User: The target is a TlpA disulfide reductase family protein from Thermithiobacillus.

Target sequence: MSDQAPKPAWWRPGRHWIPHWSTWLILLVAAYFWWRPLAWVSDPMTPAPAISAQLLDGRTFDLNQHRGQVVLINVWAPWCPPCRREMPAMAEYYQANQDRPFTILALADDEEAAVRDFVRKQGIPFPVGLTRQASGLAALGDISRIPTSFIIDKQGRVVHRITGPLHPGRLHSLIDPLL

Starting nanobody, numbered sequentially along the chain: QVQLVESGGGPVEAGGSLRLSCAASGRNLGAYSMAWFRQAPGKEREFLSVLYRSDGSTSIADSVKGRFTMSRDPAKITVYLQMNGLKPEDTAVYYCAAVPAGLFRLDNPLADVEDWGQGTQVTVSS

Backbone model:
């Protein structure tokens, strides 16, 4: 008596590739392609573009001359309510870190007179310039939404991009490790 | 508001040297750049030098470049103006000034001055 059913015609002995070395090769290749984006695109630190700006004090800020310092680039405007709300926290952080290798480049999208008036009235202590008197900003990507901030490490690499207002906790968490 | 007190002025012979001091006091000194001006009798106030708060660098007016230098103490509360090779035309009242840190402009140095010292007289005899 035979309890073995006839094997179907589609089932052939030469097709008995059970999980063995060829199956492991397929899994390794699949794993390579599945993890490849993490290994390949997990380089969050890109060299900052060449950026320069004329400051309100008439001097030129050149990002390439600030290697060895962490630079917070902030794109803002006096007419922007969330931009105005972040300024006190930025000013306090800047003043608390004046003896550290740190600076801010705040680039405003407005007429010079309006920006000067804001800086005077609010007592802004950090460097301020105008977006229309800066070069290289387009290479940072889309800055049409303000406030937008970029954190440049001591090696001149963009390590963070932040769209939206910065609060004190976020300033400390993002910048303190880089100092 | 920053309070500024100048000192170190006085009579000096032509070719001599003086060092002026400006002691700053008040709240939020870190939000100000410091500058030196002078005013000769019958003339308008003339910019001499500024020490930028943001990086500690200085700018010196062309009229005194090479003769005057500006510096600060390590505590950043006192600034100095070293004046060498003094001439009779340097006779003036010398003023220390405070400007909001980001607003000083070399092309219009008086525009944003918020606080002035009382002045110290420098008299250069021939």
């Amino acid at each position: 008596m035979s309890d073995q059913a006839p094997k179907p015609a589609w089932w052939r002995p030469g097709r008995h590739w059970i999980p063995h070395w060829s199956t492991w090769l397929i899994l390794l290749v699949a794993a390579y392609f599945w993890w490849r984006p993490l290994a390949w695109v997990s380089d969050p630190m890109t060299p900052a573009p060449a950026i320069s700006a004329q400051l309100l004090d008439g001097r030129t800020f050149d990002l390439n001359q600030h290697r060895g310092q962490v630079v917070l680039i902030n794109v803002w405007a006096p007419w922007c309510p969330p931009c105005r709300r972040e300024m006190p926290a930025m000013a306090e952080y800047y003043q608390a870190n004046q003896d550290r290798p740190f600076t801010i480049l705040a680039l405003a999208d407005d007429e010079e007179a309006a920006v000067r008036d804001f800086v005077r009235k609010q007592g802004i202590p950090f460097p301020v310039g105008l977006t229309r008197q800066a070069s290289g900003l387009a290479a940072l990507g889309d800055i049409s939404r303000i406030p937008t901030s970029f954190i440049i490490d001591k090696q001149g690499r963009v390590v963070h991009r932040i769209t939206g207002p910065l609060h004190p906790g976020r300033l400390h968490s993002l910048i303190d490790p880089l100092l | 508001q920053v309070q500024l007190v100048e000192s170190g002025g006085g009579p000096v012979e032509a070719g001599g040297s003086l060092r002026l001091s400006c002691a700053a006091s008040g709240r939020n000194l870190g939000a100000y750049s410091m500058a030196w001006f002078r005013q000769a009798p019958g003339k308008e106030r003339e910019f001499l030098s500024v020490l930028y708060r943001s990086d500690g660098s200085t700018s010196i007016a062309d009229s005194v470049k090479g003769r005057f230098t500006m510096s600060r103490d390590p505590a950043k509360i006192t600034v100095y103006l070293q004046m060498n090779g003094l001439k009779p035309e340097d006779t003036a009242v010398y003023y220390c000034a405070a400007v909001p840190a980001g607003l000083f402009r070399l092309d219009n140095p008086l525009a944003d001055v918020e606080d002035w010292g009382q002045g110290t007289q420098v008299t250069v005899s021939s």

Expert: All structures and binding effects here are computed predictions, not experimental measurements.

User: Can you tell me whether Arg53Lys/Ala101Gly/Ala111Leu in the binder improves or worsens binding?

Expert: It worsens predicted binding. In the starting design, Arg53 in CDR2 hydrogen-bonds to target Gln98, while in CDR3 Ala101 rests against target Pro125 and Ala111 grazes target Arg120. The candidate has no reliable bound structure, so its new contacts are unknown, and no single substitution can be blamed.

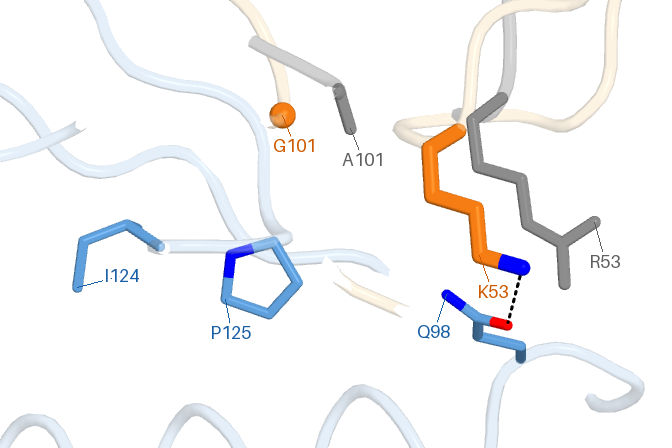
Arg53Lys and Ala101Gly near target Gln98, Ile124 and Pro125, with old side chains gray, new ones orange and target residues blue. The close-ups each come from a single predicted structure, whose polar contacts are dashed; the text counts only contacts that most of the models share.

User: Does the Ala31Pro variant still hold onto the target as well as the starting design?

Expert: No, it is predicted to hold on less well. Ala31 in CDR1 only brushes target Gln95 and Pro125, yet with proline the binder cannot be placed confidently. Those light contacts explain little; proline may restrict the shape of the loop.

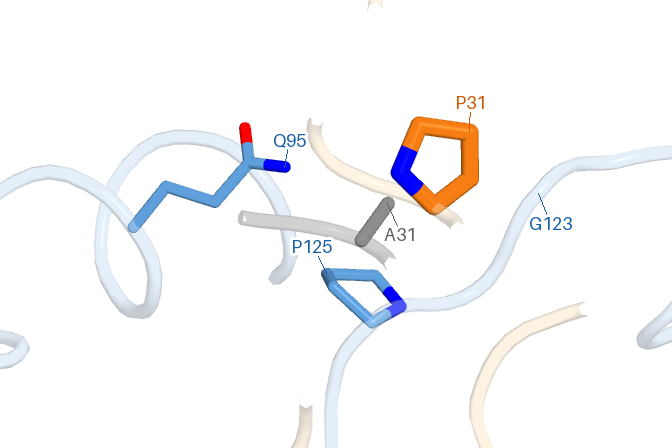
Ala31Pro beside target Gln95, Gly123 and Pro125.

User: Classify the effect of Tyr52Leu/Phe104Leu/Arg105Glu on affinity: enhancing, neutral, or detrimental?

Expert: Detrimental, in the prediction. Binder Tyr52 lies against target Asp57 and Arg59, and binder Phe104 skims target Leu56 and Asp57. Arg105 in CDR3 contacts target Asp57 and Arg116 and forms a salt bridge with target Glu112. No dependable complex emerges for the candidate. Glutamate could repel Glu112, but its effect is not isolated.

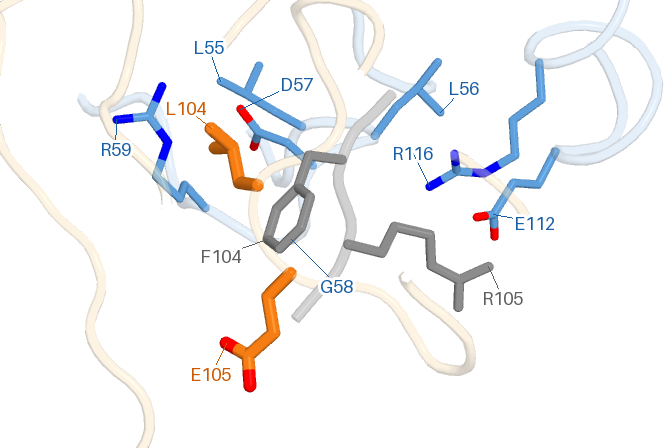
Arg105Glu and Phe104Leu laid onto the earlier design's pose, near target Leu56, Asp57, Glu112 and Arg116.

User: What does Tyr52Gly/Ala101Thr/Phe104Leu do to binding?

Expert: It weakens predicted binding and leaves the binder's placement uncertain. Glycine removes the ring that meets target Asp57 and Arg59, threonine adds a branched, polar group by target Pro125, and leucine replaces a ring at the edge of the contact. Any of these could contribute.

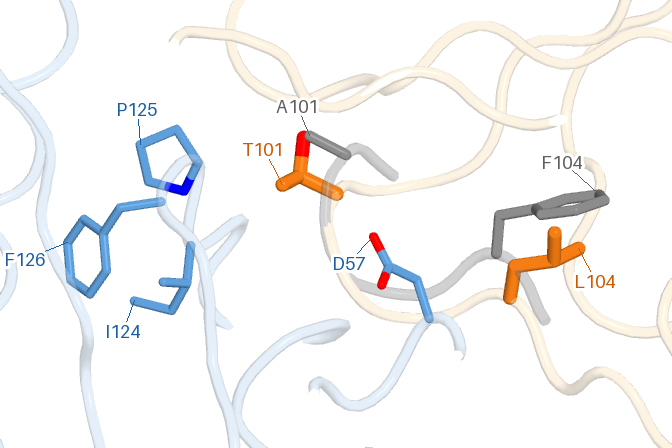
Ala101Thr and Phe104Leu with target Asp57, Ile124, Pro125 and Phe126.

User: Tell me whether Ser57Gly/Phe104Arg/Arg105His affects how the binder binds the target.

Expert: It seems to: modelled binding weakens, with no convincing bound arrangement. Glycine lacks the hydroxyl through which binder Ser57 hydrogen-bonds to target Arg59. Histidine, shorter and mostly neutral, is probably a poor substitute for arginine opposite target Glu112. Neither effect can be separated from the new charge at binder position 104.

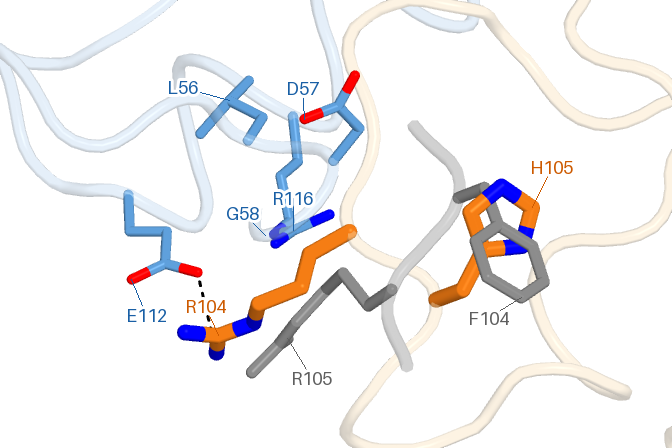
Phe104Arg and Arg105His near target Leu56, Asp57, Glu112 and Arg116.

User: Does Arg105Tyr alone improve or worsen binding?

Expert: It worsens predicted binding, so the starting design remains the best so far. Tyrosine would remove the like-charge pairing with target Arg116, but also the salt bridge to target Glu112, and its own contacts cannot be established. This suggests that arginine is useful here despite its positive neighbor.

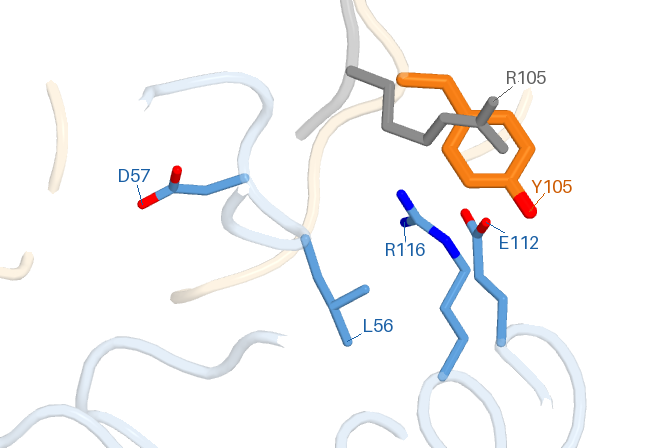
Arg105Tyr among target Leu56, Asp57, Glu112 and Arg116.

User: Does the Arg53Ser variant hold onto the target as well as before?

Expert: Yes, and it is predicted to hold on far better. Binder Arg53 hydrogen-bonds to target Gln98 through its side chain, whereas Ser53 does so through its backbone. Shedding a long, flexible, charged side chain may let CDR2 settle more comfortably while keeping the same partner. This candidate becomes the best design so far, and Ser53 is carried forward.

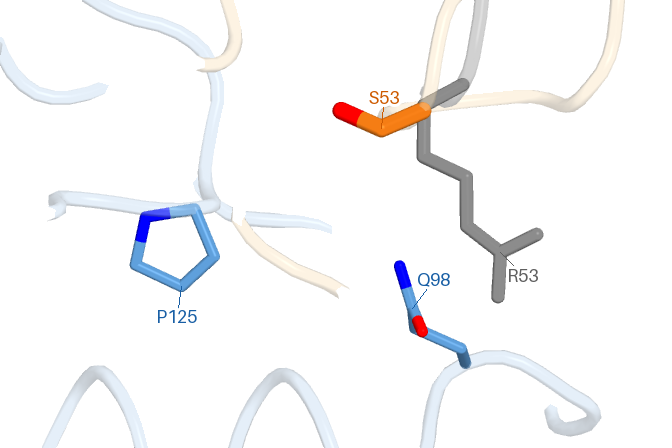
Arg53Ser beside target Gln98 and Pro125.

User: On that background, is Gly30Asp/Ala101Ser/Gly102Asp enhancing, neutral, or detrimental for affinity?

Expert: Strongly detrimental, as computed. Beforehand, binder Gly30 grazes target Gln95 and Pro125, binder Ala101 sits against that proline, and binder Gly102 shares a backbone-to-backbone hydrogen bond with target Asp57. The candidate gives no trustworthy complex. Aspartate at 102 might crowd that close approach and repel Asp57, although the other substitutions may also matter.

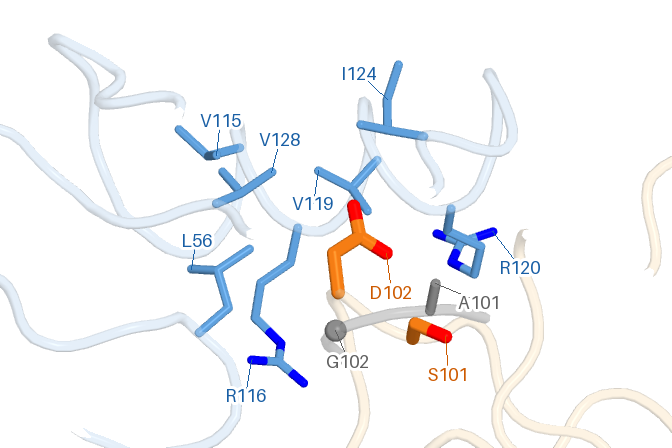
Gly102Asp and Ala101Ser laid onto the earlier design's pose, near target Leu56, Arg116, Val119 and Ile124.

User: What does Ala31Leu/Tyr52Trp/Ser54Gln do to binding?

Expert: It strengthens predicted binding. Leu31 keeps alanine's contact with target Pro125 and also reaches target Gly123. Trp52 covers target Asp57 and Arg59, where tyrosine in the Ser53 design lies against only Arg59. Like serine, Gln54 hydrogen-bonds to target Arg59 and rests on target Pro127, but it also bonds to the target backbone at Pro125 and Phe126.

In exchange, the backbone bond from position 54 to target Tyr94 disappears, as do the hydrogen bonds from binder Asn28 to target Gln95 and binder Ser57 to target Arg59. Binder Ala101 also loosens from Pro125. The larger side chains plausibly fit this surface better, though none can be credited individually. All three join Ser53 in the best design so far.

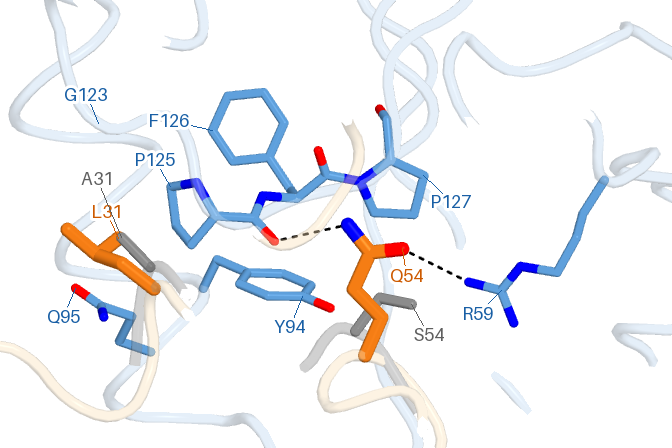
Ser54Gln and Ala31Leu with target Arg59, Gly123, Pro125, Phe126 and Pro127.

User: Tell me whether Phe104Pro affects binding.

Expert: It seems to: predicted binding weakens greatly, and the binder has no well-defined placement. Binder Phe104 makes only glancing contact with target Asp57, which does not explain the loss. Proline may distort CDR3 between Leu103 and Arg105, both of which engage the target.

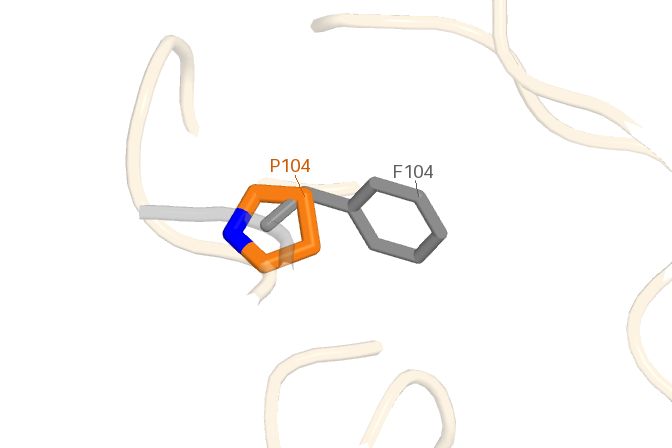
Phe104Pro, with no target residue close enough to be drawn.

User: Can you tell me whether Ala101Arg improves or worsens binding?

Expert: It worsens predicted binding severely. In the best design so far, Ala101 lightly touches target Ile124 and Pro125; with arginine, no reliable complex is found. A long, charged side chain may be hard to accommodate beside these nonpolar residues. Glycine, threonine and serine appear here only in combinations, so their individual effects remain unknown.

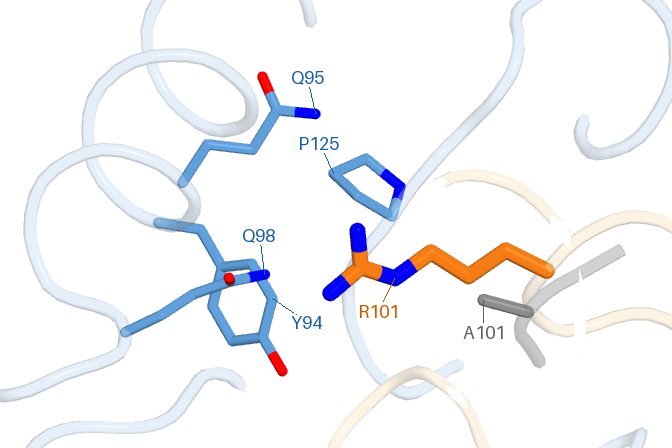
Ala101Arg near target Tyr94, Gln95, Gln98 and Pro125.

User: Does the Asp55Tyr variant still hold on as well?

Expert: No, it is expected to hold on far less well. Asp55 in CDR2 forms a salt bridge with target Arg59. Tyrosine instead leans against that arginine and hydrogen-bonds to target Asp57, while binder Gln54 loses its own bond to Arg59. The new contacts apparently cannot make up for the charge pairing and the neighboring hydrogen bond.

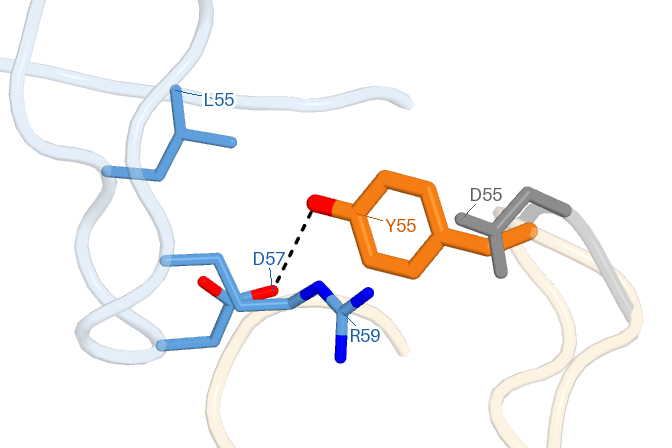
Asp55Tyr with target Leu55, Asp57 and Arg59.

User: Classify the effect of Leu106Asn on affinity: enhancing, neutral, or detrimental?

Expert: Highly detrimental, by prediction. Binder Leu106 just brushes target Asp57, and asparagine makes no lasting target contact. Elsewhere, binder Gly102 loses its backbone bond to Asp57, and binder Leu31 and Leu103 lose contact with target Gly123 and Leu56, respectively. Binder Ala101 and Arg105 gain packing against target Pro125 and Arg116, evidently without compensating. Leucine may help hold CDR3 in shape.

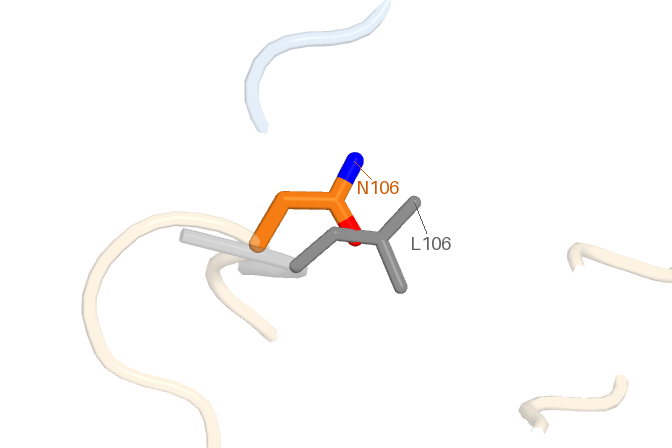
Leu106Asn, with no target residue near enough to appear.

User: What does Trp52Glu/Asp55Trp/Ser57Gln do to binding?

Expert: It greatly weakens modelled binding, leaving no credible bound structure. Glutamate replaces the broad ring over target Asp57 and Arg59, and tryptophan at 55 removes the acid paired with Arg59. Binder Ser57 only grazes that arginine beforehand. The result fits the loss with Asp55Tyr, but cannot be assigned to one substitution.

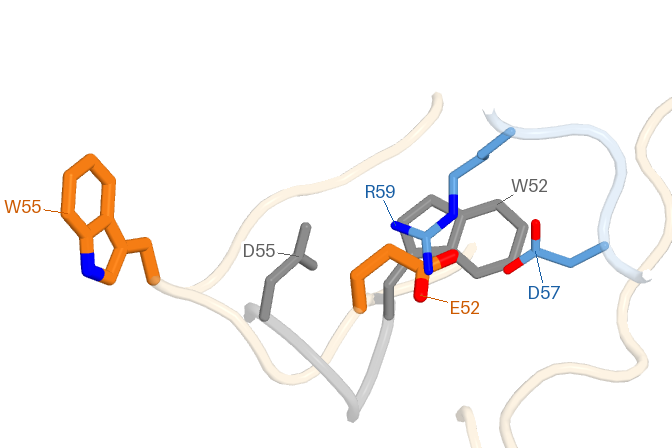
Asp55Trp and Trp52Glu laid onto the earlier design's pose, beside target Asp57 and Arg59.

User: Tell me whether Gln54Asp affects how the binder binds.

Expert: It seems to: computed binding weakens sharply, and the new contacts are uncertain. Binder Gln54 hydrogen-bonds to target Arg59 and the target backbone at Pro125 and Phe126. An acid might look attractive near arginine, but aspartate is shorter and its side chain cannot donate hydrogen bonds to backbone carbonyls. It may also repel binder Asp55 next door.

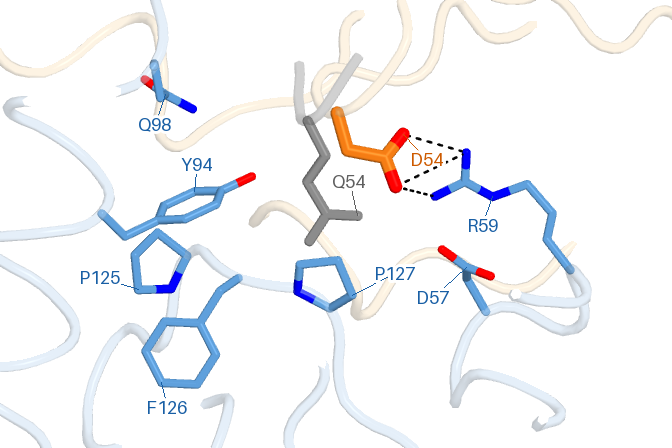
Gln54Asp near target Arg59, Pro125, Phe126 and Pro127.

User: Does Arg105Ala improve or worsen binding?

Expert: It worsens predicted binding by a wide margin. Alanine still touches target Asp57 but cannot form the salt bridge with target Glu112. Also lost are binder Gly102's backbone bond to Asp57, binder Leu103's contact with target Leu56, and binder Asp112's salt bridge with target Arg116. Arginine probably helps position the whole loop, consistent with the poorer results whenever it is replaced.

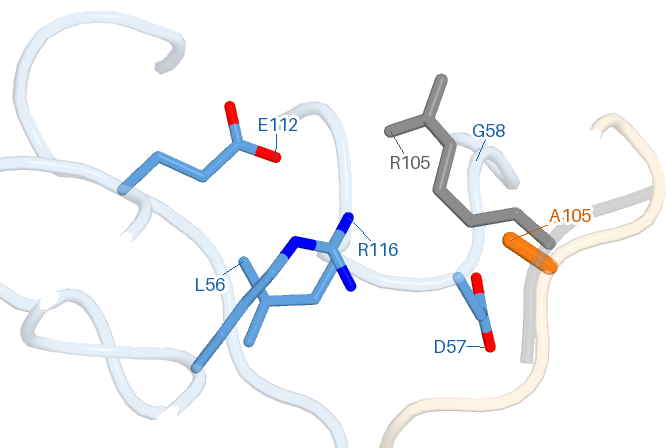
Arg105Ala with target Leu56, Asp57, Glu112 and Arg116.

User: Does the Glu114Gln variant hold onto the target as well as before?

Expert: No, its predicted hold is much weaker. Binder Glu114 forms a salt bridge with target Arg120, whereas glutamine finds no stable partner on the target. Binder Leu31 and Leu103 also slip from target Gly123 and Leu56, although binder Ala101 and Arg105 gain packing against target Pro125 and Arg116. Because glutamine is nearly the same size, the negative charge is probably what matters.

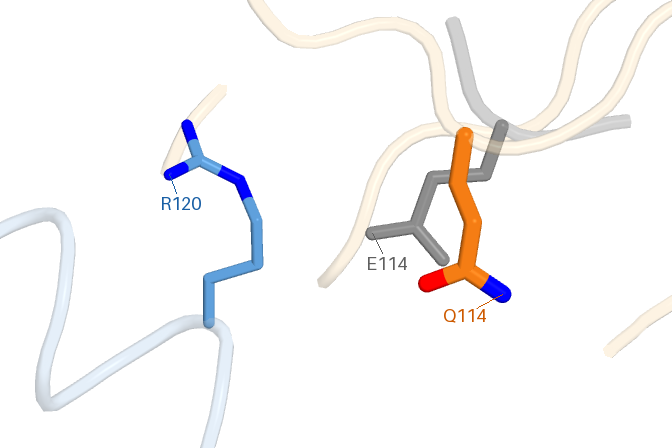
Glu114Gln beside target Arg120.

User: Is Leu103Ile enhancing, neutral, or detrimental for affinity?

Expert: Detrimental, according to the prediction. Binder Leu103 nestles among target Leu56, Arg116, Val119 and Arg120, with its backbone hydrogen-bonded to Arg116. Isoleucine keeps all of this except the Leu56 contact. Binder Gly102's bond to target Asp57 and binder Asp112's salt bridge to target Arg116 also disappear. Branching closer to the backbone may fit this patch less well, despite similar hydrophobicity.

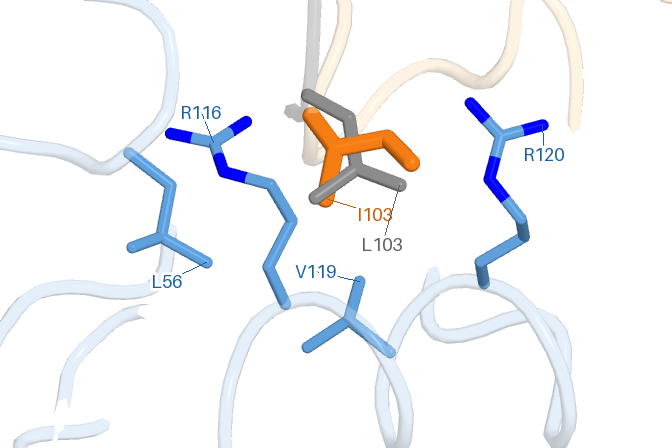
Leu103Ile among target Leu56, Arg116, Val119 and Arg120.

User: Which design is best overall?

Expert: The one carrying Ala31Leu/Tyr52Trp/Arg53Ser/Ser54Gln. It is predicted to bind far better than the starting nanobody, and its interface is modelled with confidence.

Its sequence: QVQLVESGGGPVEAGGSLRLSCAASGRNLGLYSMAWFRQAPGKEREFLSVLWSQDGSTSIADSVKGRFTMSRDPAKITVYLQMNGLKPEDTAVYYCAAVPAGLFRLDNPLADVEDWGQGTQVTVSS

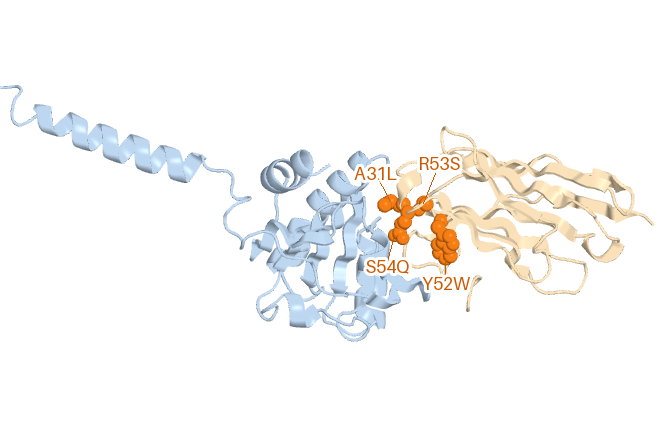
The whole final complex, with the target pale blue, the binder pale orange and side chains that differ from the start as orange spheres.

User: What does this target want from a binder?

Expert: The predictions favor complementary charges: binder Asp55 opposite target Arg59, binder Asp112 opposite target Arg116 and Arg120, binder Glu114 opposite target Arg120, and binder Arg105 opposite target Glu112. In CDR3, they also favor leucine at 103, reaching target Leu56 and Val119, next to Gly102, whose backbone bonds to that of target Asp57.

In CDR2, they prefer a small serine to arginine at 53, and a neutral glutamine at 54 that can reach the target backbone. Leucine at 31 and tryptophan at 52 offer broader packing, though their benefit is seen only together with Gln54.

They argue against removing the charges at binder positions 55, 105 and 114, and against proline at 31 or 104, aspartate at 54, arginine at 101 and isoleucine at 103. They also favor keeping binder Leu106, which hardly meets the target but may support the loop that does.